Design review of a minibinder against a Lentilactobacillus senioris reductase

The starting design was a 70-residue minibinder that laid two helices against a reductase from Lentilactobacillus senioris, whose sequence here may be a single domain. All structures were computed, and every verdict on binding came from a prediction, with nothing measured.

Target: MLYQYRKDYEKVTMGLLSLIDSLDNMDLVEQQLNWYVENDDHHLWLYRDPNNNWTGLVGTEERQGQLLIHQIICTPGEHKQNTYNQMLNELNEAYPKLKIVASLANRRICLEWENQLRE

Starting binder: MSERLEEALEKAREAQRELKEAASKLINGADDLSEEEFRKFFKKFQRAKRTFKKAIRELEEEIERERRRR

In silico complex, binder last:
Amino acid sequence: MLYQYRKDYEKVTMGLLSLIDSLDNMDLVEQQLNWYVENDDHHLWLYRDPNNNWTGLVGTEERQGQLLIHQIICTPGEHKQNTYNQMLNELNEAYPKLKIVASLANRRICLEWENQLRE
Amino acid sequence: MSERLEEALEKAREAQRELKEAASKLINGADDLSEEEFRKFFKKFQRAKRTFKKAIRELEEEIERERRRR
């Protein structure tokens, strides 16, 4: 289930952001978190599995009828595309008037999600 | 399966377990960590990522060696 970021999730969120390879020091992780928090058009969402473990994160930007996926990640050992599909399904339901669009880094993940919608 | 390939597979499995454990500590154990402890486990997680990537590269090399020996 997706949960919108709150301040009391800060440590968990920094842990999840650290899964992103380019964020390889704490200053970069804090900078990325602040980038999401300091703009009303940016959103962070945390994914919690049925066992109450935090297993994913998706970061988005709302613009011009679109919801741009900046980051989508899950913890090691997850069935990755299944977790991505669940997060994207919940975002799509939450923003029915916005078109989910991929950044270059996430193009394959979002394409595979779109393909599973036709089934 | 050769002894070298089995050894590389075991190293990759161990590195994966360590990566999962380090990730779980940093994420699902985060609320139990002080700021100082979080920084410590952040560095440990970065090391676990490097170890896992190295183990996977070595496993891929052994798989290729096995394919060529046939």

The binder's first helix ran across the target's Pro76, Gly15 and Trp54. On its second helix, Phe38 and Phe42 rested on the target's Met26 and nearby residues, while Lys49 and Lys53 formed salt bridges with target Asp21.

With Leu19→Phe, Leu26→Ile, Leu33→Phe and Gln46→Lys, the first candidate was predicted to bind about as well as the start, which remained the running best. Binder Lys46 gained hydrogen bonds to the target backbone, but Ile26 only grazed target Gly15 and packing thinned elsewhere. Gains and losses may have cancelled.

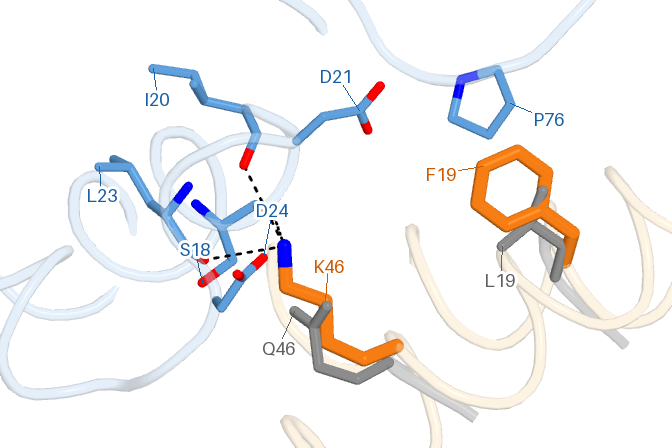
Gln46→Lys and Leu19→Phe near target Ser18, Asp24 and Pro76, with old side chains gray, new ones orange and target residues blue. In every panel, a dashed line is a polar contact in that particular model; the text follows the consensus of the predictions, so the two can differ.

The candidate with Asn28→Lys, Phe38→Leu, Arg39→His and Phe45→Gln performed far worse in prediction than the running best. It had no reliable pose. Losing two aromatic rings against the target's Met14, Met26 and Leu19 was one possible cause.

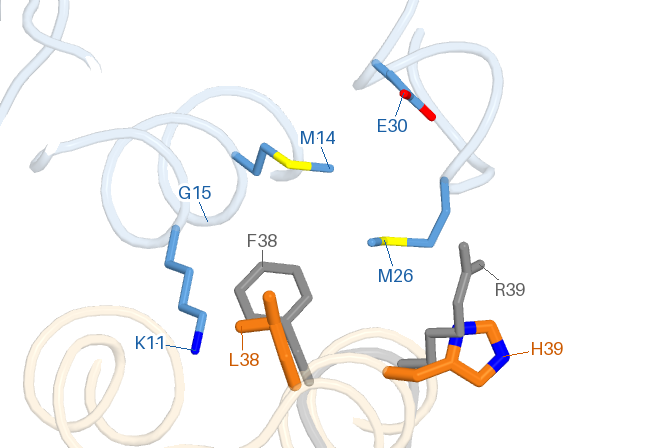
Phe38→Leu and Arg39→His near target Met14 and Met26.

For Ala23→Ser, Leu26→Lys, Glu35→Tyr and Arg39→Thr, the takeaway was that predicted binding deteriorated sharply. No dependable placement emerged. Binder Leu26 had covered target Gly15, where a lysine's charge would probably be hard to bury.

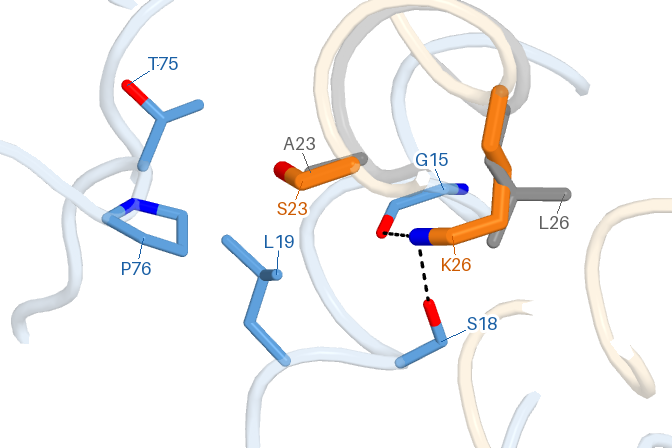
Leu26→Lys and Ala23→Ser near target Gly15 and Pro76.

Incorporating Ile27→Val, Asn28→Gln, Phe45→Val and Lys53→Ile boosted predicted affinity, and this candidate became the running best. Binder Val27 still sat on target Gly15 and Leu16, and Gln28 kept the hydrogen bond to target Trp54's backbone. Positions 45 and 53 largely let go, but binder Gln46 bonded to target Ser18's backbone and Lys49 packed against target Leu19 and Asp21. Smaller side chains may have let the second helix settle, though no edit was isolated.

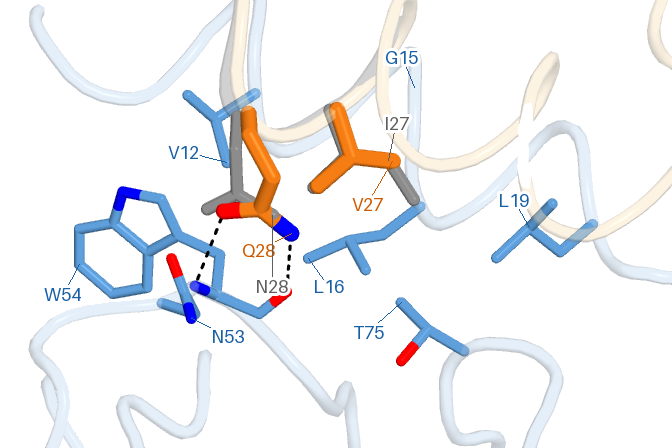
Ile27→Val and Asn28→Gln near target Gly15, Leu16, Asn53 and Trp54.

On the prediction, Leu19→Phe, Ala23→Leu, Gln28→Asp and Gln46→Ser made binding much weaker. Binder Asp28 stopped packing against target Trp54, and Ser46 was apparently too short to reach target Ser18. Binder Leu23 left target Pro76 for Leu19 and Thr75, suggesting little room beside the proline.

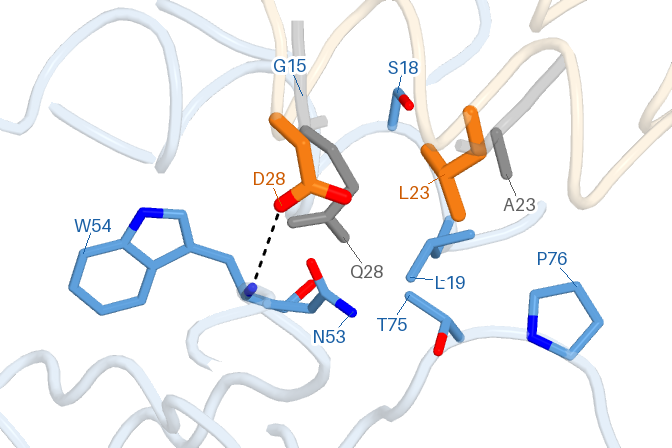
Gln28→Asp and Ala23→Leu near target Trp54, Thr75 and Pro76.

When Val27→Met, Arg39→Val, Phe42→Asn and Lys49→Ile were introduced, the modelled complex was far weaker. Its pose was uncertain. The edits removed both the ring lying between target Ser18 and Val29 and the amine that bonded to the target backbone at Ser18 and Ile20.

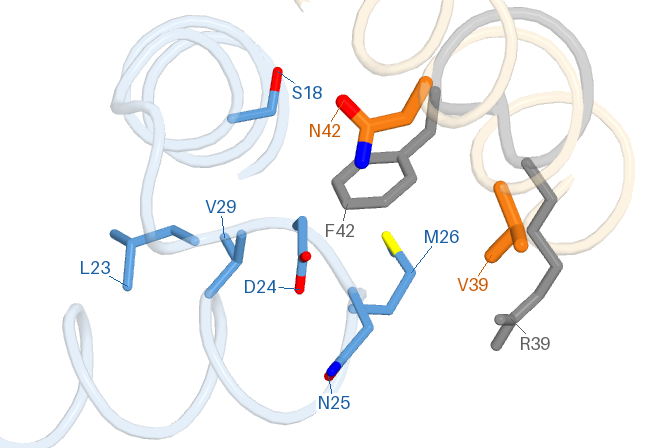
Phe42→Asn and Arg39→Val, laid onto the earlier design's pose, near target Ser18, Met26 and Val29.

With Leu26→Phe, Phe38→Leu, Arg39→His and Val45→Leu, the binder was expected to bind much worse. Binder Phe26 and Leu45 added packing around target Ser18, but Gln46 lost its bond there and Leu38 lost the target's Met14 and Met26. Leucine seemed unable to span the surface the ring had covered.

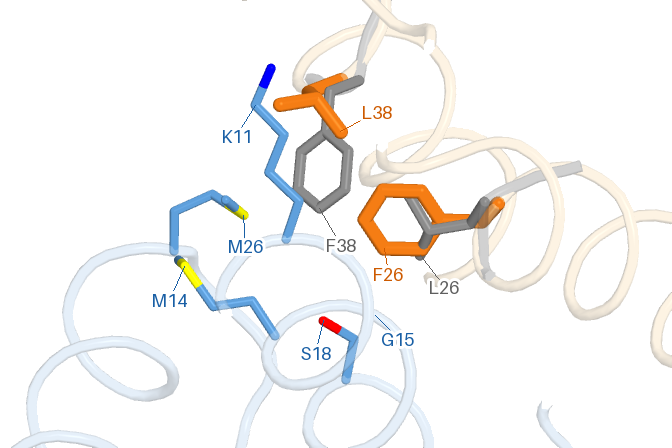
Phe38→Leu and Leu26→Phe near target Met14, Gly15 and Met26.

The Lys20→Gln, Ala30→Gln, Gln46→Lys and Lys49→Glu candidate was predicted to perform worse than the running best. Binder Glu49 gave up the backbone hydrogen bonds and put a negative charge beside target Asp21, a likely repulsion. Binder Lys46 bonded to that same stretch of backbone, perhaps softening the loss.

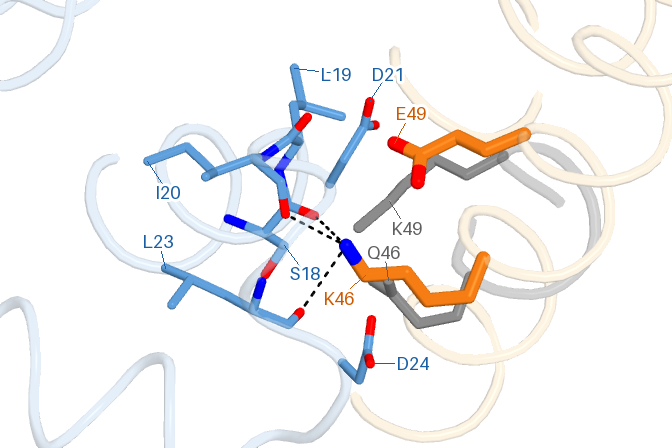
Lys49→Glu and Gln46→Lys near target Ser18, Ile20 and Asp21.

The verdict on Leu26→Tyr, Asp31→Phe, Phe42→Lys and Lys49→Leu was a steep fall in predicted binding. The binder shifted, and neither Lys42 nor Leu49 held a steady contact. New contacts, from binder Tyr26 to target Ser18 and from Phe31 to target Met14, apparently could not compensate.

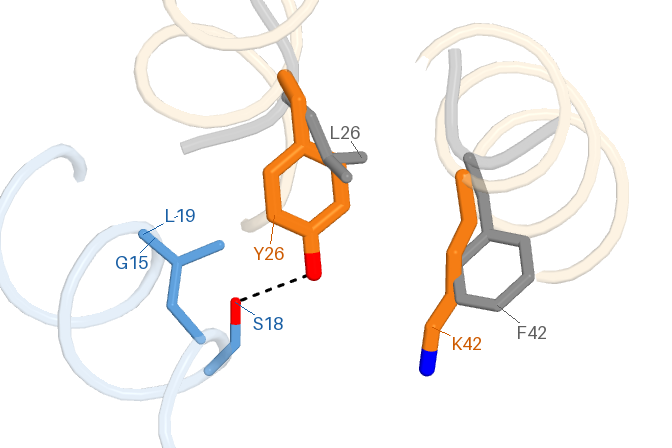
Phe42→Lys and Leu26→Tyr near target Gly15, Ser18 and Leu19, with the old binder laid onto the new pose.

Incorporating Val27→Pro, Asp31→Ile, Val45→Ile and Gln46→Phe greatly reduced predicted affinity. With no trustworthy pose, contacts could not explain why. Proline may have distorted the first helix, and phenylalanine could not supply binder Gln46's side-chain hydrogen bond.

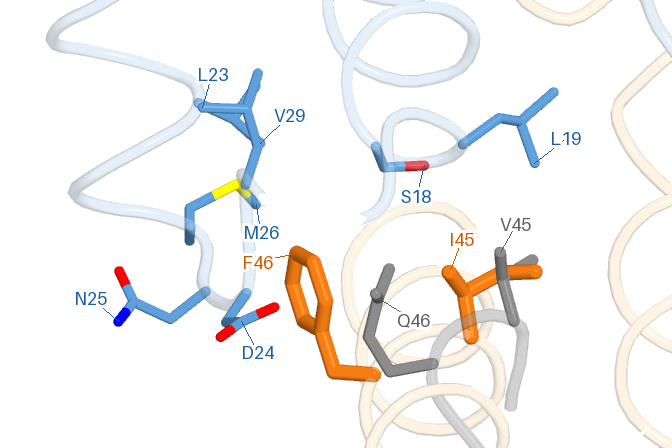
Gln46→Phe and Val45→Ile near target Ser18, Leu19 and Asp24.

As modelled, Asp31→Glu, Phe38→Leu, Phe42→Glu and Lys49→Asn made binding far weaker. Again the binder found no convincing position. It had lost both rings on target Met26 and become more negative opposite target Asp21 and Asp24, and either change could have hurt.

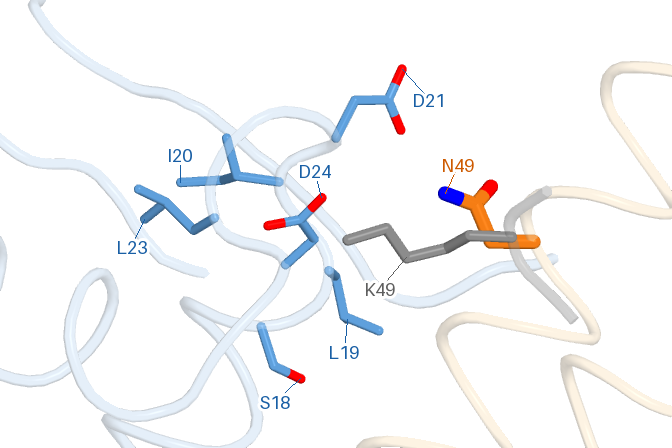
Lys49→Asn, laid onto the earlier design's pose, near target Ser18, Ile20 and Asp21.

When Lys20→Ile, Val27→Asp, Asp31→Ala and Phe42→Tyr went in, the predicted complex was much weaker. Binder Asp27 left the nonpolar patch at target Gly15 and Leu16, and neighbouring Gln28 lost target Asn53 and Trp54. Binder Tyr42 gained a bond to target Asn25's backbone but no longer touched Val29.

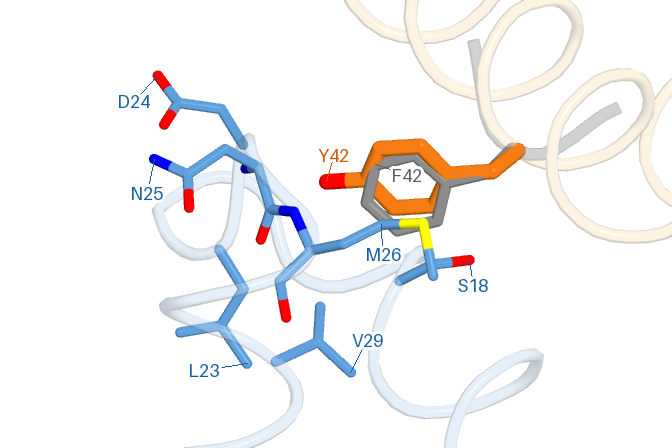
Phe42→Tyr near target Asn25, Met26 and Val29.

Given Gln28→Ile, Leu33→Lys, Val45→Trp and Ile53→Leu, the binder was predicted to bind worse. Binder Trp45 reached target Leu19 and Pro76 and bonded to Ser18's backbone, but binder Gln46 lost its own bond there. Binder Ile28, with no polar group to offer target Trp54, made no lasting contact.

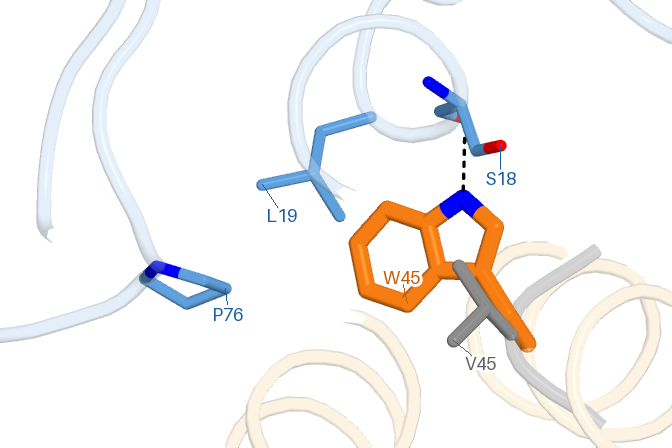
Val45→Trp near target Ser18, Leu19 and Pro76.

Against the target, the Leu19→Gly, Lys20→Leu, Leu26→Met and Lys49→Gln candidate fared far worse in prediction than the running best. No pose was well supported. Glycine removed a side chain from target Pro76 and may have loosened the helix, while glutamine removed the positive charge facing target Asp21.

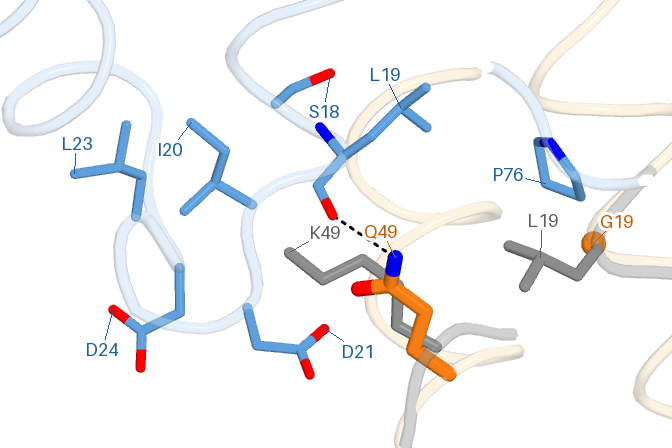
Lys49→Gln and Leu19→Gly near target Ser18, Asp21 and Pro76.

For Lys20→Leu, Ala23→Ser, Val27→Met and Phe42→Leu, the upshot was that computed binding deteriorated badly. Binder Met27 moved from target Gly15 and Leu16 towards Asn53 and Trp54, apparently displacing binder Gln28. Binder Leu42 kept target Met26 and reached Met14, but lost Ser18, Asn25 and Val29.

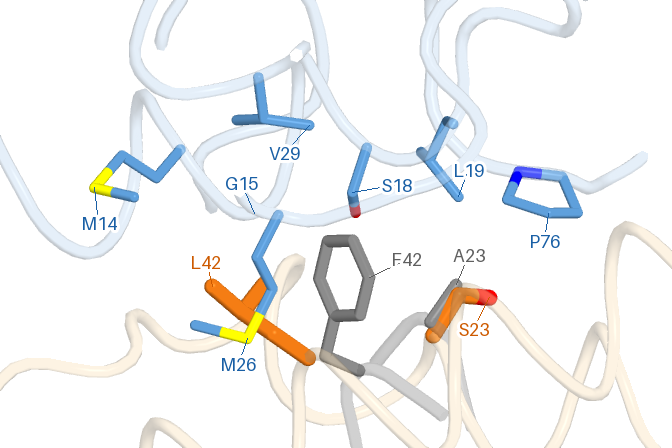
Phe42→Leu and Ala23→Ser near target Met14, Met26, Val29 and Pro76.

Incorporating Leu19→Phe, Ser24→Asp, Asp31→Leu and Phe38→Tyr raised predicted affinity, giving a new running best. Binder Tyr38 stayed on target Met26 and added hydrogen bonds to the target backbone at Lys11 and Gly15. Binder Leu31 packed against target Tyr9 and Val12, replacing an acid that had sat near target Asp8. Binder Phe19 covered target Leu19 and Pro76, while the new Asp24 only brushed target Thr75. Credit could not be divided, and Phe19 had already appeared in both an unchanged and a weaker candidate.

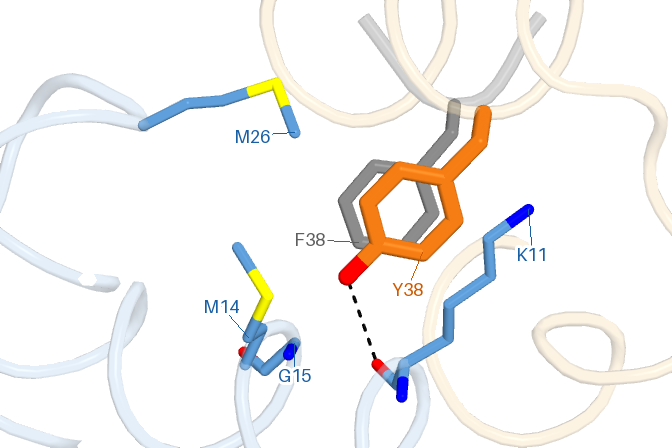
Phe38→Tyr near target Lys11, Gly15 and Met26.

On the prediction, Phe19→Arg, Glu35→Gln, Phe42→Asn and Ile53→Ala made binding weaker. Binder Arg19 came near the like-charged target Lys80, Gln35 lost a salt bridge to target Lys11, and Ala53 lost target Asp21. Binder Asn42 bonded to target Ser18 but covered less surface than the ring had.

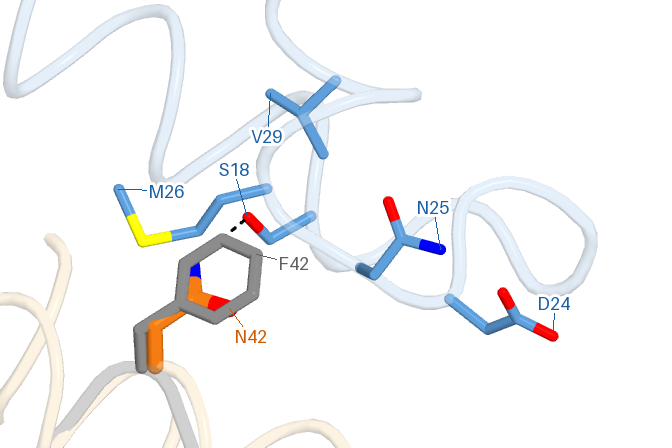
Phe42→Asn near target Ser18, Met26 and Val29.

The best design overall carried Leu19→Phe, Ser24→Asp, Ile27→Val, Asn28→Gln, Asp31→Leu, Phe38→Tyr, Phe45→Val and Lys53→Ile. It was predicted to bind far better than the start, with a confidently modelled interface.

Final binder: MSERLEEALEKAREAQREFKEAADKLVQGALDLSEEEYRKFFKKVQRAKRTFIKAIRELEEEIERERRRR

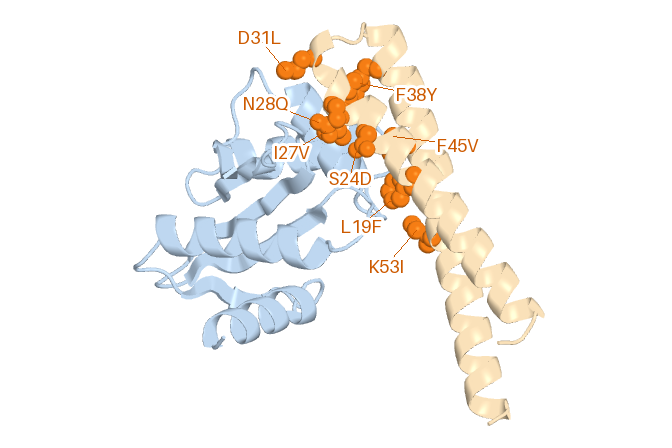
The whole final complex, with the target pale blue, the binder pale orange and side chains that differ from the start as orange spheres.

Because edits always came in groups, the preferences at single positions were inferences. On the binder's second helix, the predictions favored phenylalanine at 42, lying across target Ser18, Met26 and Val29, and lysine at 49, bonding to the target backbone near Asp21. Every candidate that replaced either lost ground. They also favored an aromatic ring at 38, with tyrosine able to bond to target backbone, along with glutamine at 46 beside target Ser18 and glutamate at 35 opposite target Lys11. Valine at 45 and isoleucine at 53 sufficed.

On the first helix, the predictions favored nonpolar residues of fitting size: phenylalanine or leucine at 19 and alanine at 23 against target Pro76, leucine at 26 and valine at 27 over target Gly15, and leucine at 31 against target Tyr9 and Val12. Position 28 did best with a neutral amide bonding to target Trp54's backbone. The predictions disfavored charged or larger residues over target Gly15, proline or glycine within this helix, leucine at binder position 38, and like charges facing target Asp21 or Lys80.